# Side-chain changes at the interface of a nanobody and a lipocalin-family protein

The starting design is a 124-residue nanobody (VHH) modelled against a lipocalin/cytosolic fatty-acid binding domain-containing protein. All structures and binding effects described here are computed, and none is measured.

Target sequence: MTSTEMKAVKGLDLERYMGRWYEIASFPSRFQPKDGVDTRATYTLNPDGTVHVLNETWNGGKRGFIQGSAYKADPKSDEAKLKVKFFVPPFLPVIPVTGDYWVLYIDPEYQHAVIGQPSRSYLWILSRTAHMEEETYKQLVEKAVEEGYDVSKLHKTPQSDTPPESNTAPDDTKGVWWLKSIFGK

Starting nanobody: QVQLQQSGGGLVQAGGSLRLSCAASGRTFSILAMGWFRQAPGKEREFVGGILFIMGPTTYADSVRGRFTISRDDAKATVYLQMNSLKPEDTAVYYCATSNWITDDSDADDLAIWGQGTQVTVSS

Co-folded model of the target and the binder:
Amino acid sequence: MTSTEMKAVKGLDLERYMGRWYEIASFPSRFQPKDGVDTRATYTLNPDGTVHVLNETWNGGKRGFIQGSAYKADPKSDEAKLKVKFFVPPFLPVIPVTGDYWVLYIDPEYQHAVIGQPSRSYLWILSRTAHMEEETYKQLVEKAVEEGYDVSKLHKTPQSDTPPESNTAPDDTKGVWWLKSIFGK
Amino acid sequence: QVQLQQSGGGLVQAGGSLRLSCAASGRTFSILAMGWFRQAPGKEREFVGGILFIMGPTTYADSVRGRFTISRDDAKATVYLQMNSLKPEDTAVYYCATSNWITDDSDADDLAIWGQGTQVTVSS
């Protein structure tokens, strides 16, 4: 068979996958903070089986963040192929901008992950810790190459020795948390 | 701060195509997303489609899905709206807008910057 079809891992234990993941590397963009540091994601399982997504980055000491909701693209499949809805102010209070989130690799201890999507326009190397040993990094990059990525575009994300502690999101279950932040909360 | 410059509108016959451009300058690294809106005469402004730069998803209003496509050129800090199979109902002024990263001290007015608008006219 050809190597052009991207394969997601099967049998991902979603509960074990929850928690914080630090971005070790990703594809850069002129539309993303170049001096963004300590970029990370926090995933929390909701009572309805969906996943609350909090993405954070720091630029010039200021925390920037976005929230979303993730769910299995096909509930009957055991493939780790998720859809992520993001809520993007101020276009509307709730604009569901949905993206693909495919877990391409997860180690047996759930400490390191490679995330991509079918277009191969986006790639993330994630870790439970803010720093990754070079040998482990090379192994994860090889996983991306096996899935057809051009990894020459990867840039390592700066991570502080002591990452910021606060990750409190506004109290909101449907992704309109920014309204409270903007209108006096 | 960010400035947006739009281009690419005009007059086109039904069934034709146009590509709109929205070029960002200034602090483009603060942009989280860009969207397209349109306002026809006598109607309210409506969402057309948008792109989120983190993870890269796009979304479209039902009335344009399958006909319009958003793309980006990161080197030029530019987002495009490719409009195919145009109909007279697509006649409107088209606006691009940004959404900036939310910070703990953001105001509503700090979150969006709008382009100047570009006329698109589709004749039958």

Residues are numbered sequentially along each chain, not by an antibody scheme.

The binder engages the target with all three CDRs and part of its framework. Binder I31, M34, F53, D74 and A77 gather around target F31, a loop residue. In CDR2, binder L52, M55 and P57 cover target F86 and the stretch from V97 to Y101. Binder A33, F37 and F47 meet F91 and I95 in a proline-rich target loop. CDR3 lies along a target strand, where binder W101 rests against G64, F65 and I66, and binder D104 and D105 form salt bridges with target R63 and K62.

Each design is made from the best so far, called the incumbent, and compared with it.

## 1. I54V+T59V+L111I

For the I54V+T59V+L111I variant, predicted affinity falls relative to the incumbent. Beforehand, binder I54 and T59 in CDR2 only graze the target, while L111 in CDR3 leans on target I182 in a helix. The changes look conservative, but the variant cannot be placed reliably on the target, so contacts offer no explanation. The starting design remains the incumbent.

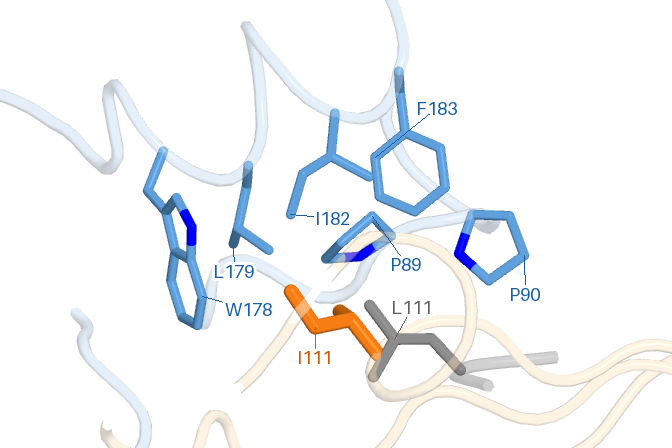
Binder L111I near target P90, W178 and I182, with the old side chain gray, the new one orange and target residues blue. These views use one predicted model apiece and draw its polar contacts as dashes; some don't hold up in repeat predictions, and the text doesn't count them.

## 2. P57N+S99N+D104E

With P57N+S99N+D104E on the binder, predicted binding is sharply up. In CDR2, N57 keeps the proline's contacts with target T98 and G99 and adds hydrogen bonds to the side chain and backbone of target D100. In CDR3, N99 trades the serine's partners, target P89 and F91, for V88, I95 and a hydrogen bond to the P93 backbone. Binder E104 replaces the salt bridge to target R63 with a backbone pairing and lies against K62.

The pose also shifts, bringing binder L32 onto target F86 and binder A33 onto target I95. The new hydrogen bonds plausibly contribute, but no single change can be credited. This design becomes the incumbent.

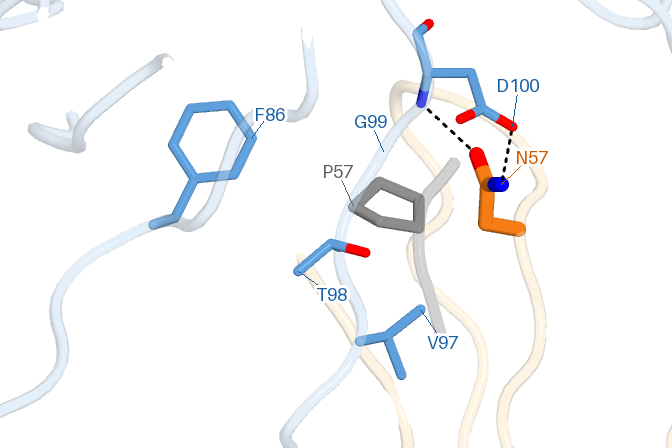
Binder P57N beside target V97, T98, G99 and D100.

## 3. T28D+N100V+W101I

T28D+N100V+W101I seems to hurt predicted binding. In CDR1, T28 hydrogen-bonds to the backbone of target R30, whereas D28 puts a negative charge near target D35. In CDR3, isoleucine at 101 retains target G64 and F65 but loses the tryptophan's reach to P33, N55, T57 and I66. Binder position 100 has no lasting contact in either form. Repulsion and reduced coverage are both plausible causes, and the changes are dropped.

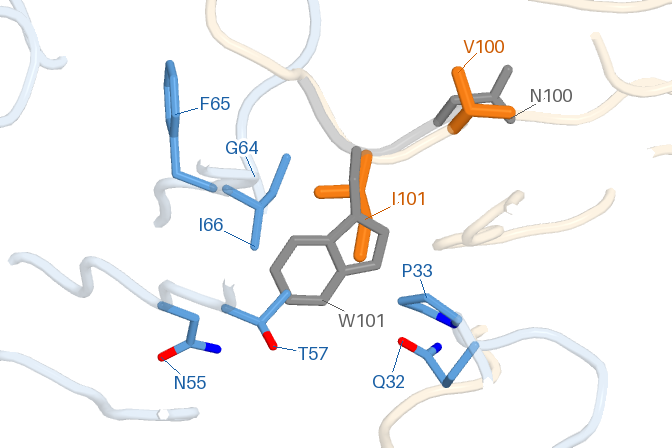
Binder W101I and N100V, shown with target P33, N55, T57, G64, F65 and I66.

## 4. F29Y

For binding to the target, F29Y is predicted to be neutral. The CDR1 phenylalanine only skims the target, and tyrosine settles against target P33 and N59. The closer contact brings no evident advantage, so F29 stays.

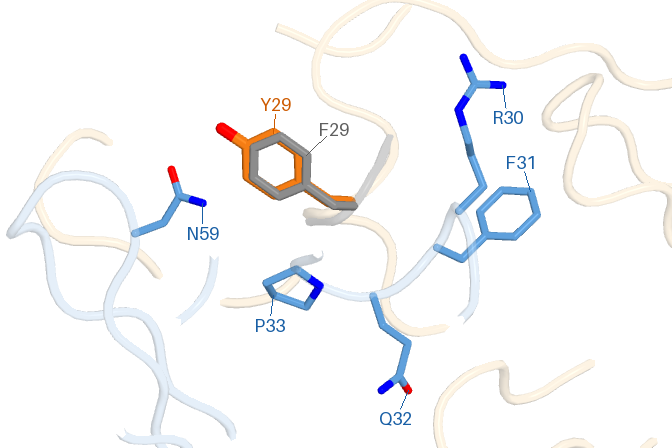
Binder F29Y near target R30 to P33 and N59.

## 5. F53Y+I54E+E104M

F53Y+I54E+E104M appears to impair predicted binding severely. In the incumbent, binder F53 contacts target F31, binder I54 sits against target F86 and W124, and binder E104 lies by target K62 and R63. The variant has no dependable pose. A carboxylate among aromatic rings at 54 is a likely liability, although the added hydroxyl at 53 or the lost charge at 104 could also matter. None of the changes is kept.

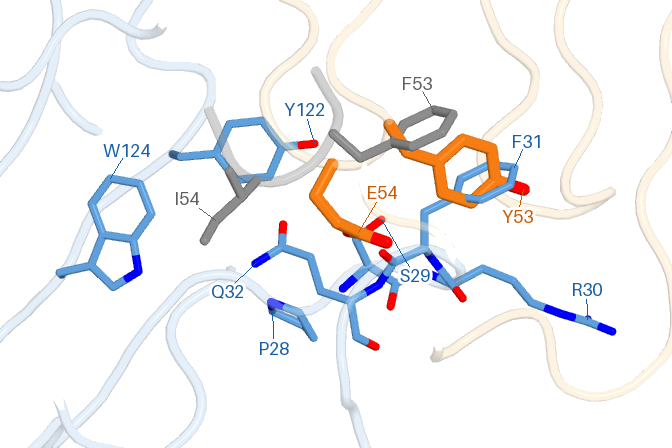
Binder I54E and F53Y laid onto the earlier design's pose, near target S29, F31, Y122 and W124.

## 6. F29L+T59I+N100V

F29L+T59I+N100V is flagged for a large predicted loss of affinity. Of the original binder residues, only T59 has a firm contact, with target V97, and the variant's placement is too uncertain to interpret. As in design 1, an unfavorable result accompanies a nonpolar, branched residue at 59. However, N100V is shared with design 3, so the cause stays open. The incumbent stands.

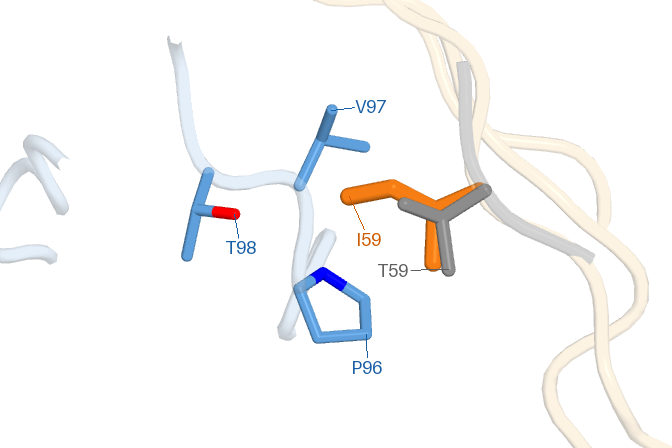
Binder T59I laid onto the earlier design's pose, beside target P96, V97 and T98.

## 7. F53L+W101Y

For the F53L+W101Y variant, predicted affinity stays level. Binder L53 still contacts target F31, though the backbone hydrogen bond to target Y122 disappears. Binder Y101 keeps only target I66 from the tryptophan's broad footprint. Elsewhere, binder M34 gains target F31 and binder N99 bonds to the target I95 backbone, which may compensate. An aromatic ring seems dispensable at 53, but neither change is adopted.

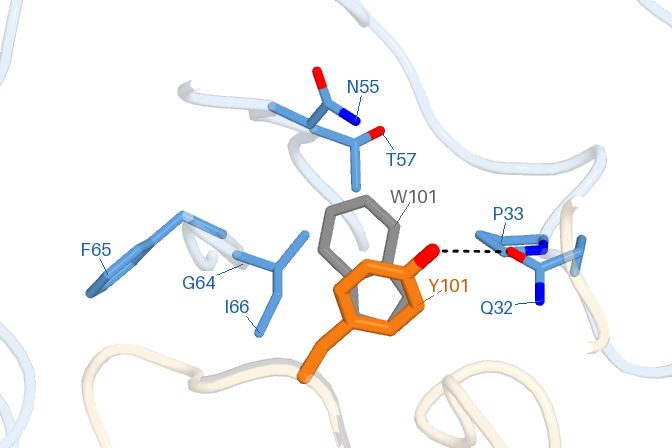
Binder W101Y facing target P33, N55, T57 and G64 to I66.

## 8. T58Q

With T58Q on the binder, predicted binding is down. Both residues at this CDR2 position merely brush target V97, so the contacts do not explain the loss. Threonine generally favors extended backbones and may support the binder's own shape here. T58 is retained.

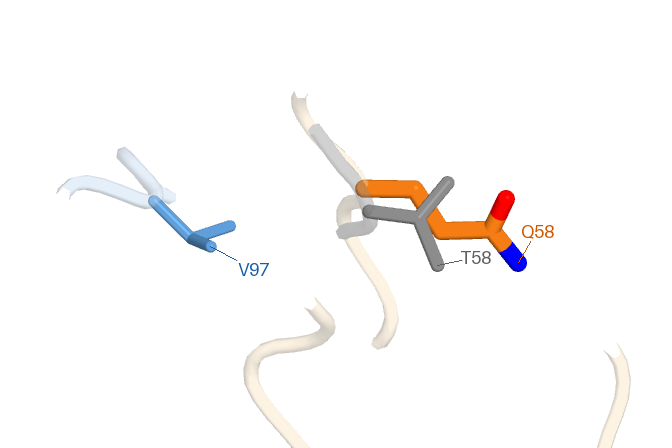
Binder T58Q near target V97.

## 9. W101Y

W101Y alone seems binding-neutral in the prediction. The tyrosine covers target F65 and I66 but gives up P33, N55, T57 and G64, while binder R72 and D74 lose hydrogen bonds to target S29. Together with design 7, this suggests that a smaller aromatic ring suffices. Both tyrosine variants keep target I66, which the isoleucine of design 3 loses. The incumbent keeps W101.

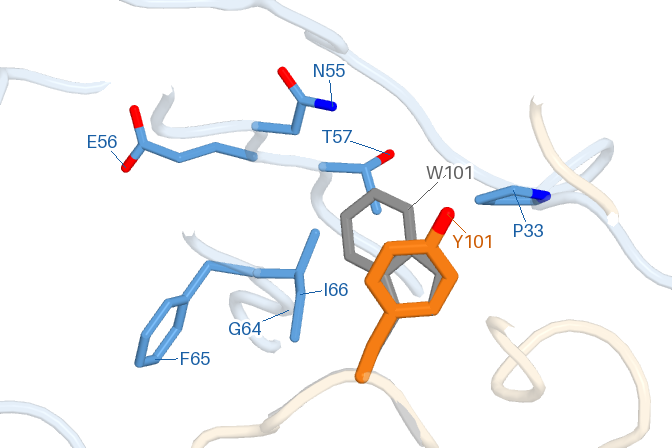
Binder W101Y with target P33, N55 to T57 and G64 to I66.

## 10. A97Y

For binding to the target, A97Y is predicted to be beneficial. Alanine, at the base of CDR3, hardly reaches target I95. Tyrosine lies against target P93 and I95 and hydrogen-bonds to the P93 backbone. Nearby, binder N99 gains a bond to the target I95 backbone, while binder F37 loses contact with that residue.

The gain belongs to this one change. Tyrosine probably suits the loop because its ring covers nonpolar side chains while its hydroxyl reaches an exposed carbonyl. This design becomes the incumbent.

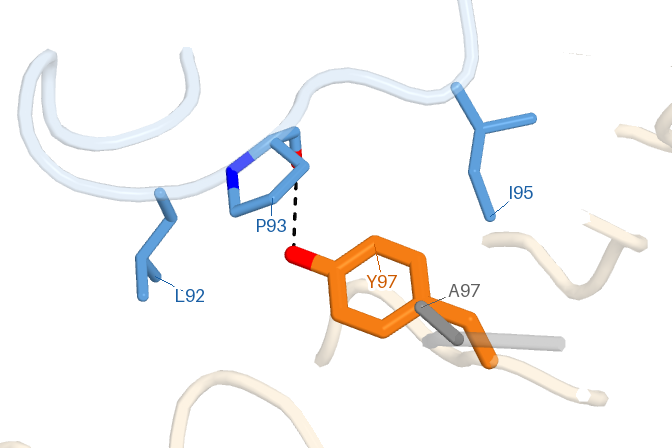
Binder A97Y against target L92, P93 and I95.

## 11. F53I+T59S

F53I+T59S appears to improve predicted binding. Binder I53 keeps the contact with target F31, without the backbone hydrogen bond to target Y122. Binder S59 stays against target V97 and turns the threonine's simple contact with P96 into a hydrogen bond to its backbone. The gain comes despite binder T28 and A75 losing their bonds to target R30.

A small hydroxyl residue may fit best at 59, consistent with the valine and isoleucine variants, but neither change is tested alone. Both are carried into the new incumbent.

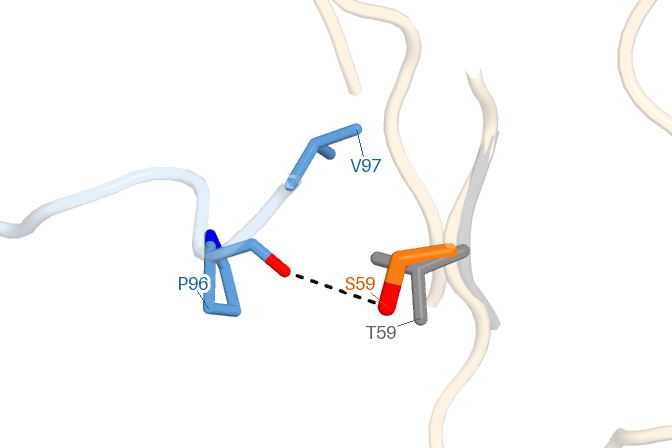
Binder T59S beside target P96 and V97.

## 12. S106Y

S106Y is flagged as having little predicted effect on affinity. The CDR3 serine sits at the fringe of target S181 and I182, and tyrosine makes firmer contact with S181. Binder T103 meanwhile loses target G64. Extra bulk against this helix seems to add little, and S106 stays.

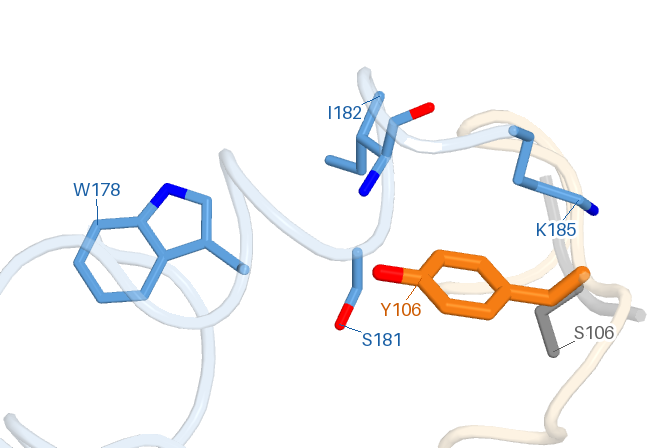
Binder S106Y near target W178, S181, I182 and K185.

## 13. T28A

For the T28A variant, predicted affinity holds steady. Binder T28, which now rests on target F31, gives way to an alanine that only grazes target P33 and N59. Binder V79 picks up contact with target F31. The threonine appears dispensable, but the change offers no gain and is not kept.

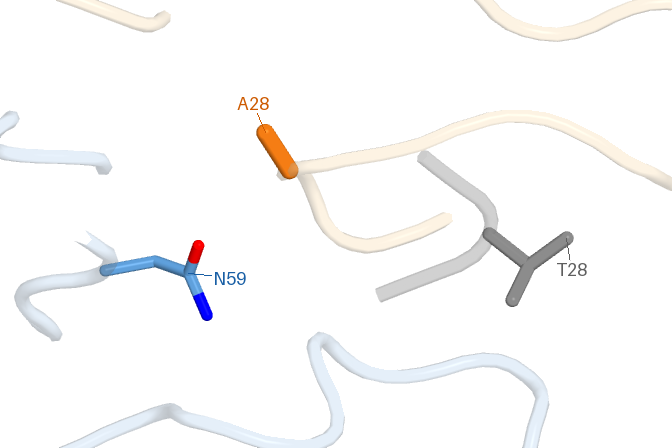
Binder T28A near target N59, with the old binder laid onto the new pose.

## 14. L52P+Y97F

With L52P+Y97F on the binder, predicted binding is far down. Proline at 52 keeps target V97 and gains a backbone hydrogen bond to target Y122, but loses F86. Binder L32 also leaves target F86, and binder N57 loses its packing against target T98 and G99. Binder F97 still covers target P93 and I95 but has no hydroxyl for the backbone bond. A distorted CDR2, the missing bond or both could be responsible. The incumbent is unchanged.

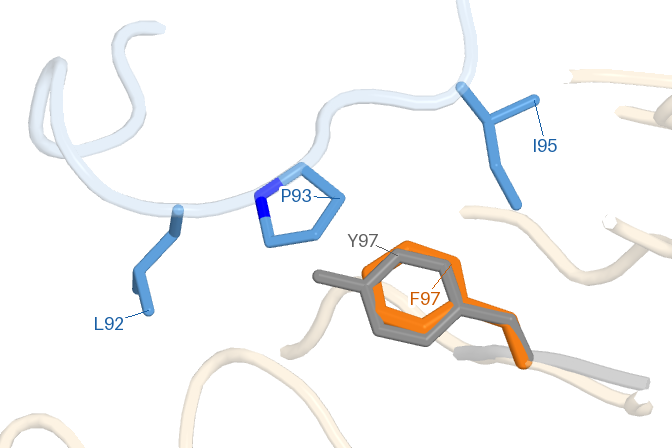
Binder Y97F against target L92, P93 and I95.

## 15. I51E+G56P

I51E+G56P seems to leave predicted binding as it is. Binder position 51 stays at the margin of the interface near target V97. Binder P56 contacts target S121 and Y122, where glycine scarcely reaches S121. Its neighbor N57 loses packing and exchanges its bond to the target D100 backbone for one to the T98 backbone. These gains and losses may cancel, and neither change is retained.

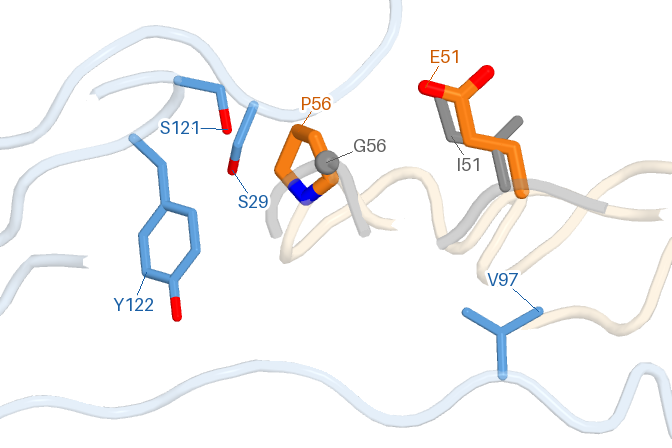
Binder G56P and I51E with target S29, V97, S121 and Y122.

## 16. T28Q

For binding to the target, T28Q is expected to be neutral. Like alanine, glutamine leaves target F31 and only skirts P33 and N59, while binder I31 swaps its packing against target F31 for a backbone pairing. Tolerance of both uncharged replacements suggests that any harm from D28 in design 3 stems from its charge. T28 stays.

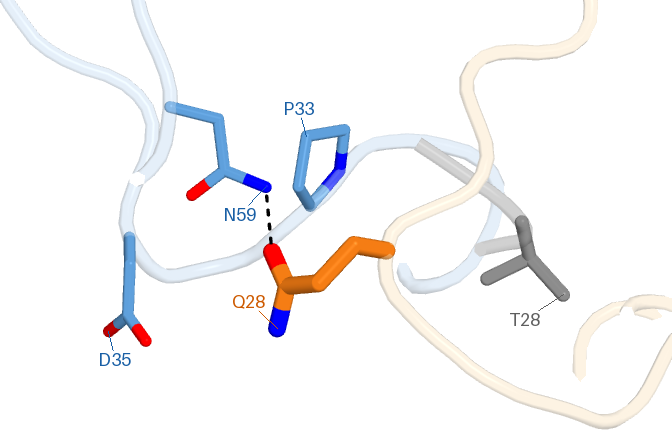
Binder T28Q near target P33, D35 and N59, with the old binder laid onto the new pose.

## 17. G35D

G35D appears to impair predicted binding greatly. At the end of CDR1, glycine lies just within reach of target I95, and aspartate only brushes P96. The losses fall on binder neighbors: F37 leaves target P93, F47 leaves target I95, and S59 loses its bond to the target P96 backbone. A charged side chain where there was none probably displaces this nonpolar loop. G35 is retained.

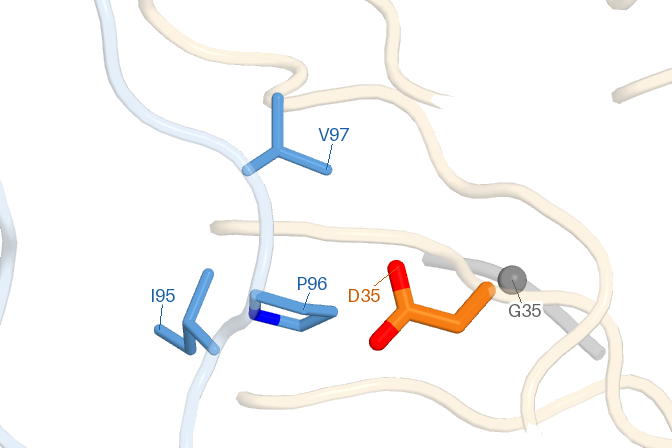
Binder G35D near target I95, P96 and V97.

## 18. I51F+E104Q

I51F+E104Q is flagged for a predicted loss of affinity. Binder F51 remains marginal to the interface, and Q104 preserves the glutamate's contact with target K62 and its hydrogen bonds to the R63 backbone. Binder T103 and L111 lose target G64 and I182, respectively. Removing a negative charge beside basic target residues may be costly, as may extra bulk at 51, but the contacts do not settle it. Neither change is kept.

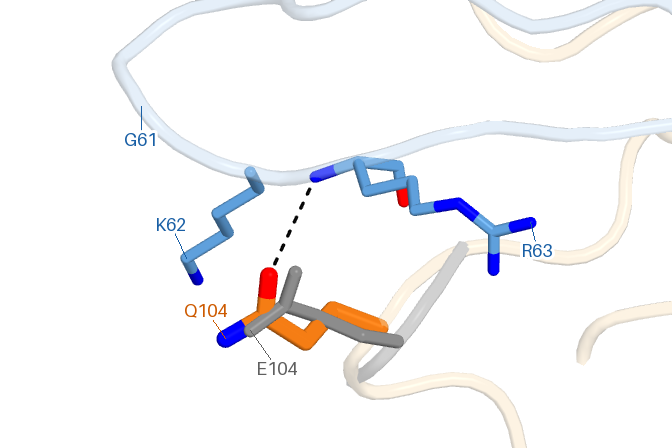
Binder E104Q beside target G61, K62 and R63.

## The best design

Design 11 is the best overall and carries F53I+P57N+T59S+A97Y+S99N+D104E. Its predicted binding is far better than that of the starting design, and its interface is modelled with confidence.

Final nanobody: QVQLQQSGGGLVQAGGSLRLSCAASGRTFSILAMGWFRQAPGKEREFVGGILIIMGNTSYADSVRGRFTISRDDAKATVYLQMNSLKPEDTAVYYCYTNNWITEDSDADDLAIWGQGTQVTVSS

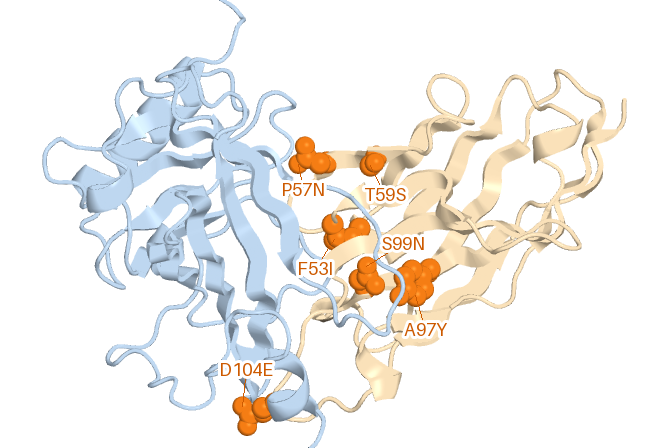
The final complex, with the target pale blue, the binder pale orange and side chains that differ from the start as orange spheres.

## What the target favors

At the target loop from P93 to V97, the predictions favor nonpolar cover combined with hydrogen bonds to the backbone. Binder A33, F37 and F47 supply cover, and Y97, N99 and S59 supply the bonds. Of these, only tyrosine at 97 shows its benefit in isolation. Next to this loop, binder N57 provides a polar partner for target D100.

Around target F31 and F86, the favored binder residues are hydrophobic: I31, L32, M34, L52, I53, I54 and M55. Along the target strand from K62 to I66, the models favor an aromatic residue at binder 101, backbone pairing through 102 and 104, and acidic side chains at 104 and 105. Added contact at binder 29 or 106 brings no predicted gain.

The clearest changes to avoid are aspartate at binder 35 and glutamine at 58, each unfavorable alone. Aspartate at 28, proline at 52, glutamate at 54, valine or isoleucine at 59, valine at 100, isoleucine at 101, and loss of the hydroxyl at 97 or the charge at 104 also warrant caution, although the predictions disfavor them only in combination with other changes.